How does a binder grip a surface where charged and greasy side chains lie side by side? The target is an Spx/MgsR family transcriptional regulator from Lactobacillales, and the site is a largely helical patch rich in acidic residues. Burying a charge costs it its water, so a binder must offer polar partners in return while fitting the nonpolar groups nearby. Our binder is a 120-residue nanobody. All the complexes here are computer models, and every binding outcome is a prediction drawn from them, not a measurement.

Target sequence: MLKIYGLKKCSTTQKVANWMKDQGLELTDIIDIRDCPPSFEELKYTLEAYSGKRGKIVNSSGQLYRDLHLKDRLDEMSEDDFLTLLSEQGMLVKRPLITDGHKASAGSNQKDLARIWSIE

Starting nanobody: EVQLVESGGGLVQAGGSLRLSCAASGFTFSSYAMYWYRQAPGKEREWVAAIRSDGGTRYADSVKGRFTISRDNSKNTVYLQMNSLKPEDTAVYYCNVLARPRGRPFTDYWGQGTQVTVSS

Computed backbone of the complex, before any changes:
Amino acid sequence: MLKIYGLKKCSTTQKVANWMKDQGLELTDIIDIRDCPPSFEELKYTLEAYSGKRGKIVNSSGQLYRDLHLKDRLDEMSEDDFLTLLSEQGMLVKRPLITDGHKASAGSNQKDLARIWSIE
Amino acid sequence: EVQLVESGGGLVQAGGSLRLSCAASGFTFSSYAMYWYRQAPGKEREWVAAIRSDGGTRYADSVKGRFTISRDNSKNTVYLQMNSLKPEDTAVYYCNVLARPRGRPFTDYWGQGTQVTVSS
């Protein structure tokens, strides 16, 4: 059973969820990422899945990213501060975030999803 | 209460040098990356330089080789040494930190700024 964080009304979140179910994967109901951001540990798994590339797991198209000037400071924060920030502000996390408790994906890129979840 | 106080701005001829200082208080200075931004009249605020908690530095392309950011953790102070100044460096220079003092959420703190004017 995979946990999925996202926005229930977001078509991208729904498309990813449906695609993964069609591949035979079981997902929870969508956890609202605003109300219940992914944990520090879940975000650490996600960062590891992208080889430490912080830009791959952060939502750079939102107003909060611009308001906090994250493009200028993303790689300058300590890893702990970066993960703490995302765990406090779920709207900074790329959606959907999907995890099995040991690894995770962020966003809707099908090549990334196939790689991380071993989908042929 | 987080405070950032810049000093060292002034009027200087092109080719000259200035050293800016930013005295910081109200947070654990040594734990955070520190930033310099600038804003020229009629322009958006732009990133200039960053220094990480471990001392690593990064610069905007427009200032590389001319500006040096440094920090003294014993004095809670970040510096910007500006050499070979050009008229296009004319701006208000701001000290900045993204910090979470005493368990509060991450907040973007700014100093009042110090004016740098480079005459041709």

Numbering runs sequentially along each chain, not by an antibody scheme. On the target, the site includes the acidic Asp72, Glu76, Asp81 and Glu88, along with His69, Arg73, Met77, Thr84 and Leu85. Each mutant is built on the current lead and compared with it, beginning with the starting nanobody.

## Mutant 1: A33P/P101V

Would A33P/P101V be predicted to change how the nanobody binds?

Result: Yes, it is predicted to bind more strongly, and becomes the current lead. In CDR1, Pro33 rests against the target's Glu76, as alanine did. Position 101 in CDR3 has no lasting target contact before or after, and the binder's Tyr35 loses touch with Glu76. The contacts don't explain the gain. Proline may stiffen CDR1, but neither mutation can be credited alone.

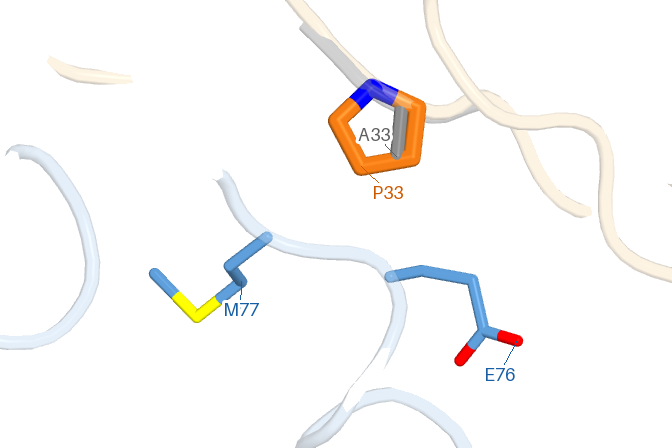
A33P near target Glu76 and Met77, with the old side chain in gray, the new one in orange and target residues in blue. In every panel, a dashed line is a polar contact in that particular model; the description keeps to bonds found in a majority of the models.

## Mutant 2: S31E/P33L

Weaker or stronger in the model: the nanobody with S31E/P33L in CDR1?

Result: Much weaker. Ser31 grazed the target's Asp81, whereas Glu31 finds no stable contact. Leu33 still meets target Glu76, but the binder's Ala50 and Arg52 lose their packing there, and its Tyr37 loses packing against target Asp72. Leucine may be too bulky, or the added acid unwelcome near Asp81; this pair cannot tell us which.

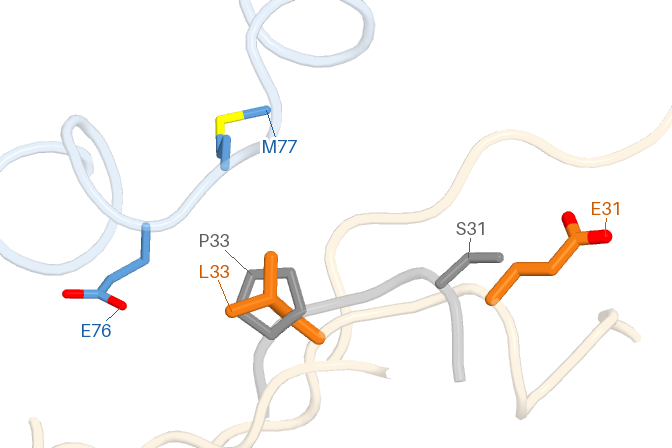
The S31E/P33L mutant, shown with target Glu76 and Met77.

## Mutant 3: R58N

Is it fair to say that R58N outperforms the current lead in predicted binding?

Result: It is, and this mutant takes over as the lead. In CDR2, Arg58 formed a salt bridge with target Glu76 and a hydrogen bond to the backbone of target Asp72. Asn58 simply hydrogen-bonds to Glu76. Meanwhile, the binder's Arg52 gains a salt bridge to Glu76 and its Tyr35 regains contact there, although its Tyr37 loses a hydrogen bond to target Arg73. Perhaps one arginine and a small neutral donor serve this carboxylate better than two competing arginines.

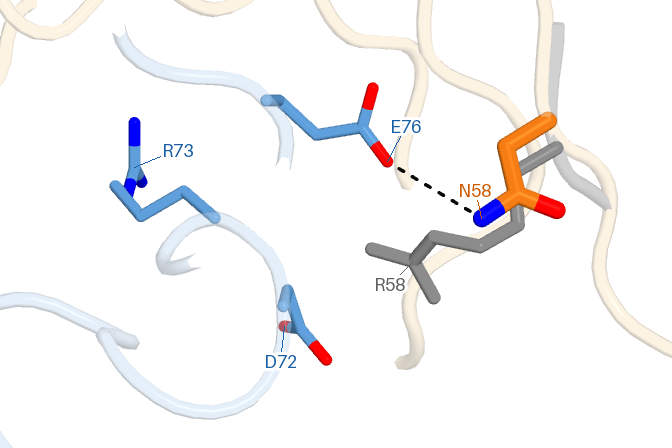
R58N beside target Asp72, Arg73 and Glu76.

## Mutant 4: L98Y

Does L98Y weaken or strengthen predicted binding?

Result: It weakens it sharply. Leu98 in CDR3 lies against the target's Arg73 and Met77, a good setting for a hydrocarbon side chain. With tyrosine, the model yields no trustworthy arrangement of the complex, so there are no new contacts to read. The larger, rigid ring plausibly does not fit.

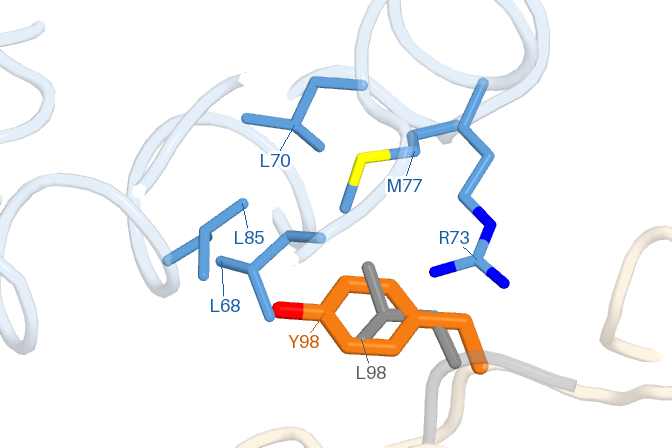
L98Y with target Leu68, Leu70, Arg73, Met77 and Leu85.

## Mutant 5: R102G

Would R102G be expected to bind any differently from the current lead?

Result: No, essentially no differently, so the lead stays. Neither arginine nor glycine at this CDR3 position keeps a contact with the target. The hydrogen bond from binder Tyr37 to target Arg73 returns, without evident benefit. Even facing an acidic site, a positive charge that has no partner seems to add little.

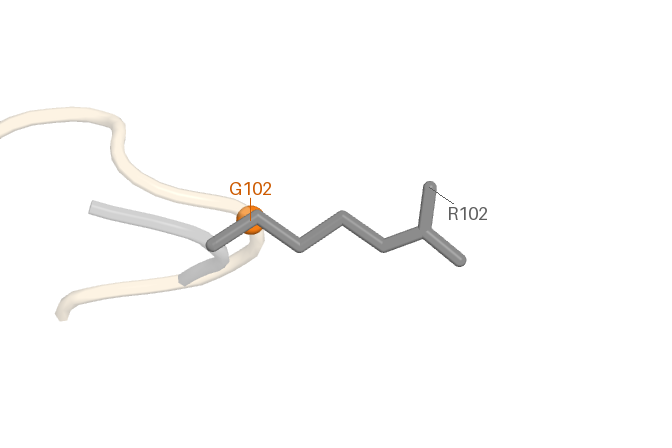
R102G, with no target residue near enough to be drawn.

## Mutant 6: A50R

Is predicted binding weaker or stronger with A50R?

Result: Far weaker. Ala50 in CDR2 sits against target Glu76. Arginine keeps that contact, adds a salt bridge and hydrogen-bonds to the backbone of target Asp72, and the bond from binder Tyr37 to target Arg73 reappears. But the binder's Pro33, Tyr35 and Asn58 all lose their contacts with Glu76. The long side chain apparently displaces a well-fitted group of neighbors, which costs more than the salt bridge repays.

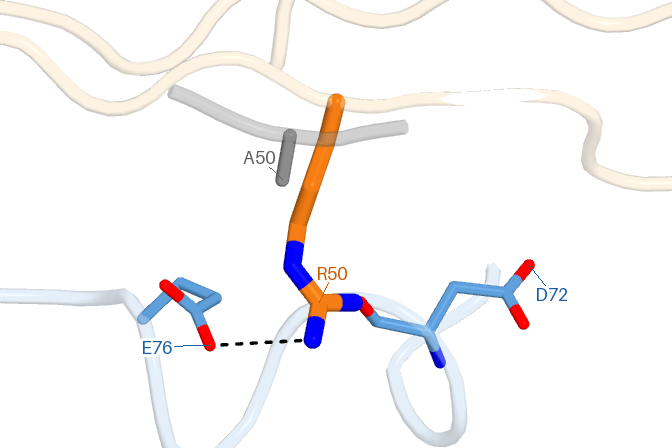
A50R next to target Asp72 and Glu76.

## Mutant 7: R52E

Can we say that R52E beats the current lead in modeled binding?

Result: No, it falls far short. Arg52 in CDR2 lies along target Glu76 and forms a salt bridge with it. Glu52 still touches that residue, but now sets one negative charge beside another. Trading attraction for repulsion is the likely cause, and regaining the bond from binder Tyr37 to target Arg73 does not offset it.

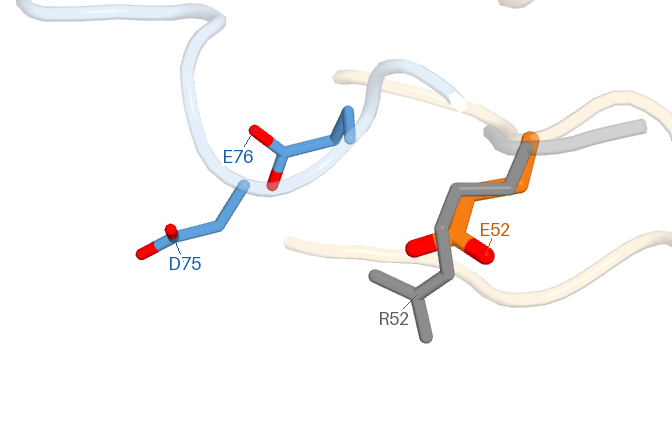
R52E with target Asp75 and Glu76.

## Mutant 8: P33H

Does P33H strengthen or weaken the predicted interaction?

Result: It weakens it greatly. Proline fits against target Glu76, while histidine leaves the binder without a reliable placement. Alanine and proline are both accommodated here, whereas both mutants with larger residues fare badly. That suggests limited room at position 33, even for a side chain that could hydrogen-bond to a carboxylate.

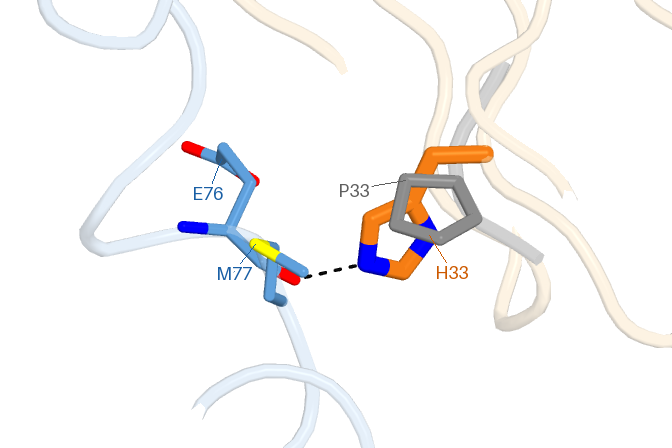
P33H near target Glu76 and Met77.

## Mutant 9: Y35G/D108Y

Would Y35G/D108Y make any difference to predicted binding?

Result: Yes, it makes it much weaker. In the lead, Tyr35 of CDR1 lies against target Arg73 and Glu76, while Asp108 of CDR3 hydrogen-bonds to target His69 and forms a salt bridge with Arg73. The mutant has no dependable modeled complex. Glycine may leave a cavity, or the new tyrosine may crowd its surroundings; we cannot divide the blame.

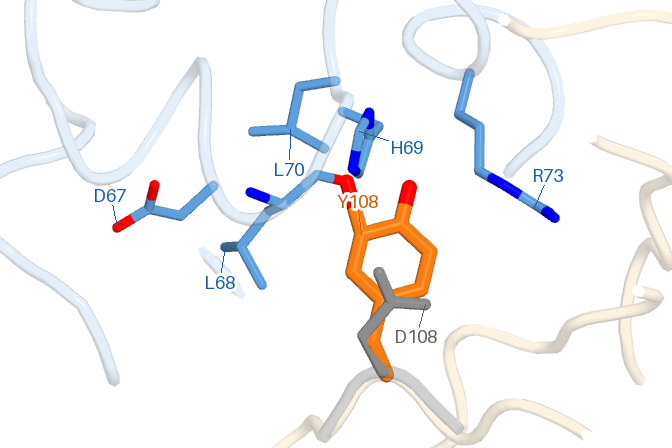
D108Y with target Asp67, Leu68, His69, Leu70 and Arg73.

## Mutant 10: P105I/F106L

Weaker or stronger, by prediction: P105I/F106L in CDR3?

Result: Weaker by a wide margin. Ile105 makes fuller contact with target Glu88 than proline did. Phe106, however, spanned target Met77, Asp81, Thr84 and Leu85, with a backbone hydrogen bond to Glu88, and leucine keeps only Asp81 and Leu85. Binder Arg100 loses packing against Thr84 and Glu88, and binder Asp108 loses its bond to target His69, though binder Tyr37 again reaches target Arg73. The missing ring is a suspect, but two things have changed.

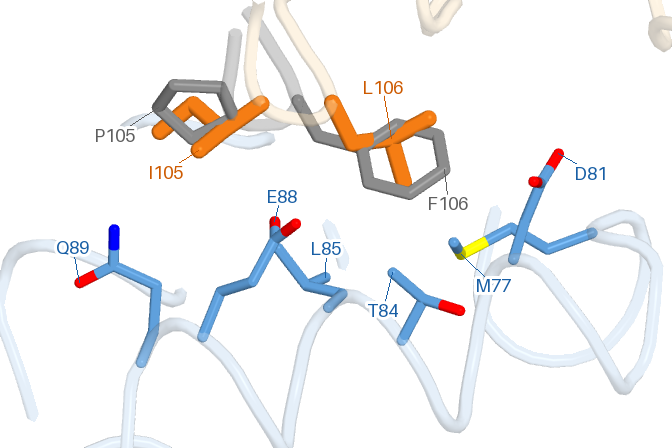
P105I/F106L with target Met77, Asp81, Thr84, Leu85, Glu88 and Gln89.

## Mutant 11: P105A

Is it accurate to say that P105A improves on the current lead's predicted binding?

Result: No, the two are on par, and the lead is unchanged. Alanine, like proline, only brushes target Glu88. This CDR3 position seems to sit at the rim of the interface, where proline's rigidity is dispensable.

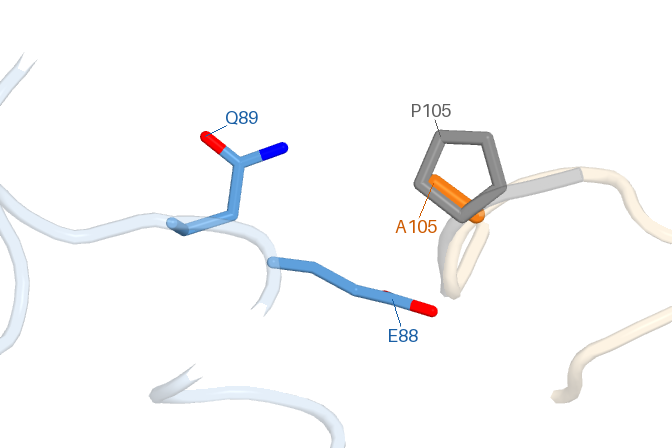
P105A beside target Glu88 and Gln89.

## Mutant 12: L98V

In the model, does L98V weaken or strengthen binding?

Result: It weakens it severely. Valine is still hydrophobic, but it is shorter and branches nearer the backbone, so it may fail to reach target Arg73 and Met77 as leucine does. No convincing complex emerges to check this. With tyrosine also faring poorly, position 98 appears to depend on size and shape.

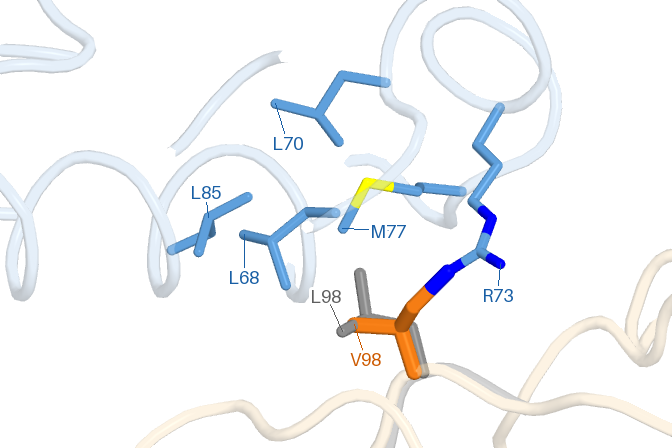
L98V with target Leu68, Leu70, Arg73, Met77 and Leu85.

## Mutant 13: R52Q

Would R52Q shift predicted binding from that of the current lead?

Result: Yes, it becomes far weaker. Glutamine hydrogen-bonds to target Glu76 but gives up arginine's salt bridge and packing, while the bond from binder Tyr37 to target Arg73 returns. There is no charge repulsion this time, so repulsion alone seems not to account for R52E. Arginine's positive charge and long reach probably matter in themselves.

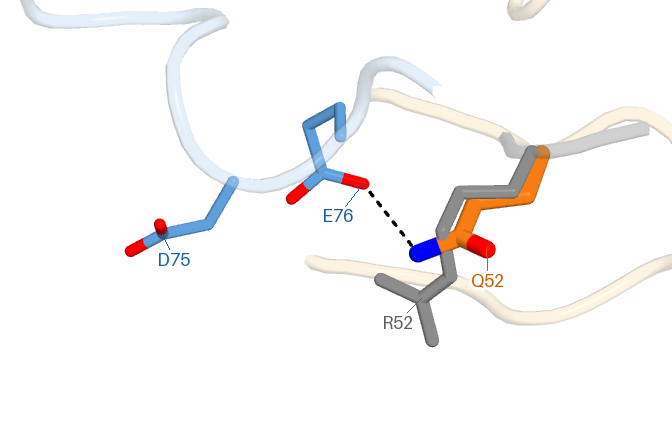
R52Q with target Asp75 and Glu76.

## Mutant 14: Y35F/P105K

Should we expect weaker or stronger binding from Y35F/P105K?

Result: Neither, and the lead stands. Phe35 keeps tyrosine's contacts with target Arg73 and Glu76, suggesting that the ring matters more than the hydroxyl. Lys105 leans on target Glu88 and hydrogen-bonds to its backbone, where proline hardly reached. These added contacts bring no net gain, though opposing effects of the two mutations could cancel.

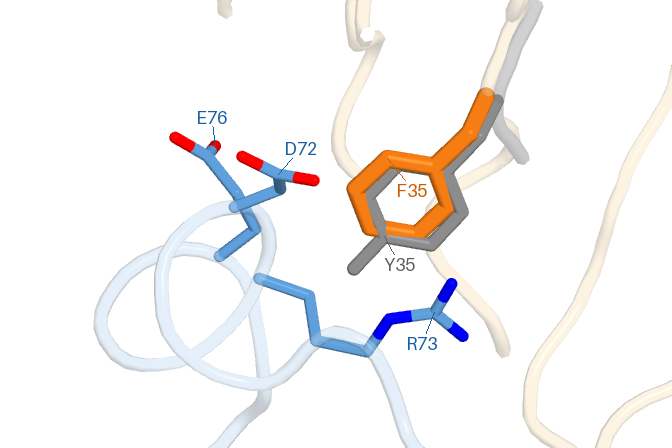
Y35F with target Asp72, Arg73 and Glu76.

## Mutant 15: F106L

Is it true that F106L on its own outperforms the current lead in predicted binding?

Result: No, it underperforms badly. Leucine again holds only target Asp81 and Leu85, giving up Met77, Thr84 and the backbone bond to Glu88. Binder Arg100 loses packing against Glu88 and binder Asp108 its bond to target His69, while binder Tyr37 regains its bond to target Arg73. So F106L is enough to produce a large loss without P105I. The broad ring seems to cover this patch and brace the rest of CDR3.

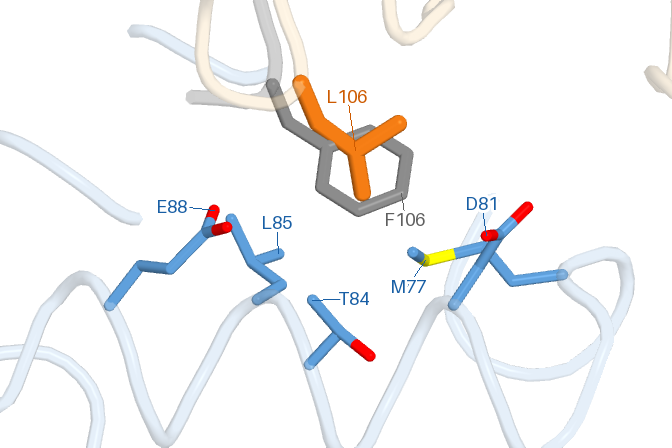
F106L with target Met77, Asp81, Thr84, Leu85 and Glu88.

## Mutant 16: D108S

Does D108S weaken or strengthen modeled binding?

Result: It strengthens it, and the mutant becomes the current lead. Aspartate's salt bridge to target Arg73 and hydrogen bond to target His69 give way to a hydrogen bond from serine to Arg73. The contacts alone don't explain the gain. Serine may cost less to bury, and it removes a negative charge facing a largely acidic site.

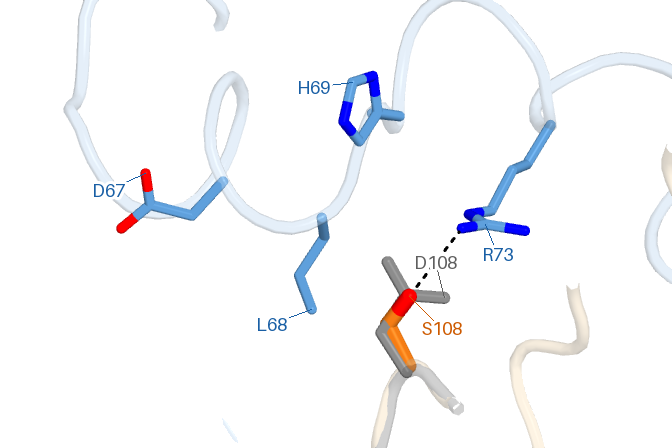
D108S with target Asp67, Leu68, His69 and Arg73.

## What this target wants

The best design overall carries A33P/R58N/P101V/D108S. It is predicted to bind far better than the starting nanobody, with a confidently modeled interface.

Final nanobody: EVQLVESGGGLVQAGGSLRLSCAASGFTFSSYPMYWYRQAPGKEREWVAAIRSDGGTNYADSVKGRFTISRDNSKNTVYLQMNSLKPEDTAVYYCNVLARVRGRPFTSYWGQGTQVTVSS

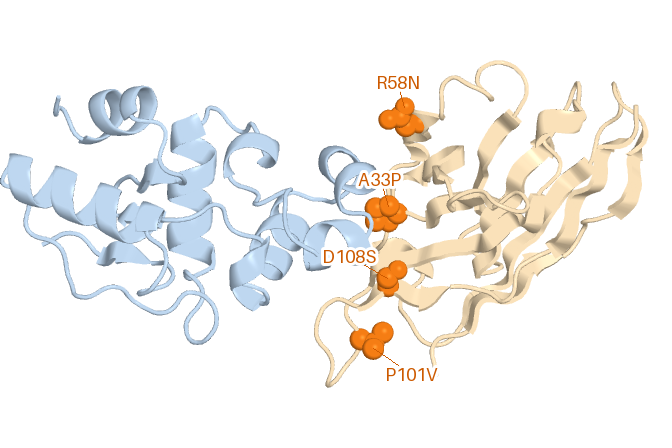
The whole final complex, with the target in pale blue, the binder in pale orange and side chains that differ from the start as orange spheres.

Around target Glu76, the predictions favor a division of labor in the binder: arginine at 52 for the salt bridge, asparagine at 58 for a neutral hydrogen bond, compact residues at 33 and 50, and an aromatic ring at 35. They favor leucine at 98 against target Arg73 and Met77, phenylalanine at 106 across Met77, Asp81, Thr84 and Leu85, and serine over aspartate at 108 beside Arg73.

Other binder contacts persist but are never mutated, so their preferences remain untested. Tyr37, Trp47 and Trp110 in the framework cover target His69 and Asp72, Asn96 hydrogen-bonds to target Arg73, and Arg100 pairs with target Glu88. Binder positions 102 and 105 look tolerant.

The predictions argue against bulk at 33 or 50, losing the positive charge at 52, resizing Leu98 and removing the ring at 106. They also caution against prizing every salt bridge: at this site, a charged pair appears worthwhile only when it suits the side chains around it.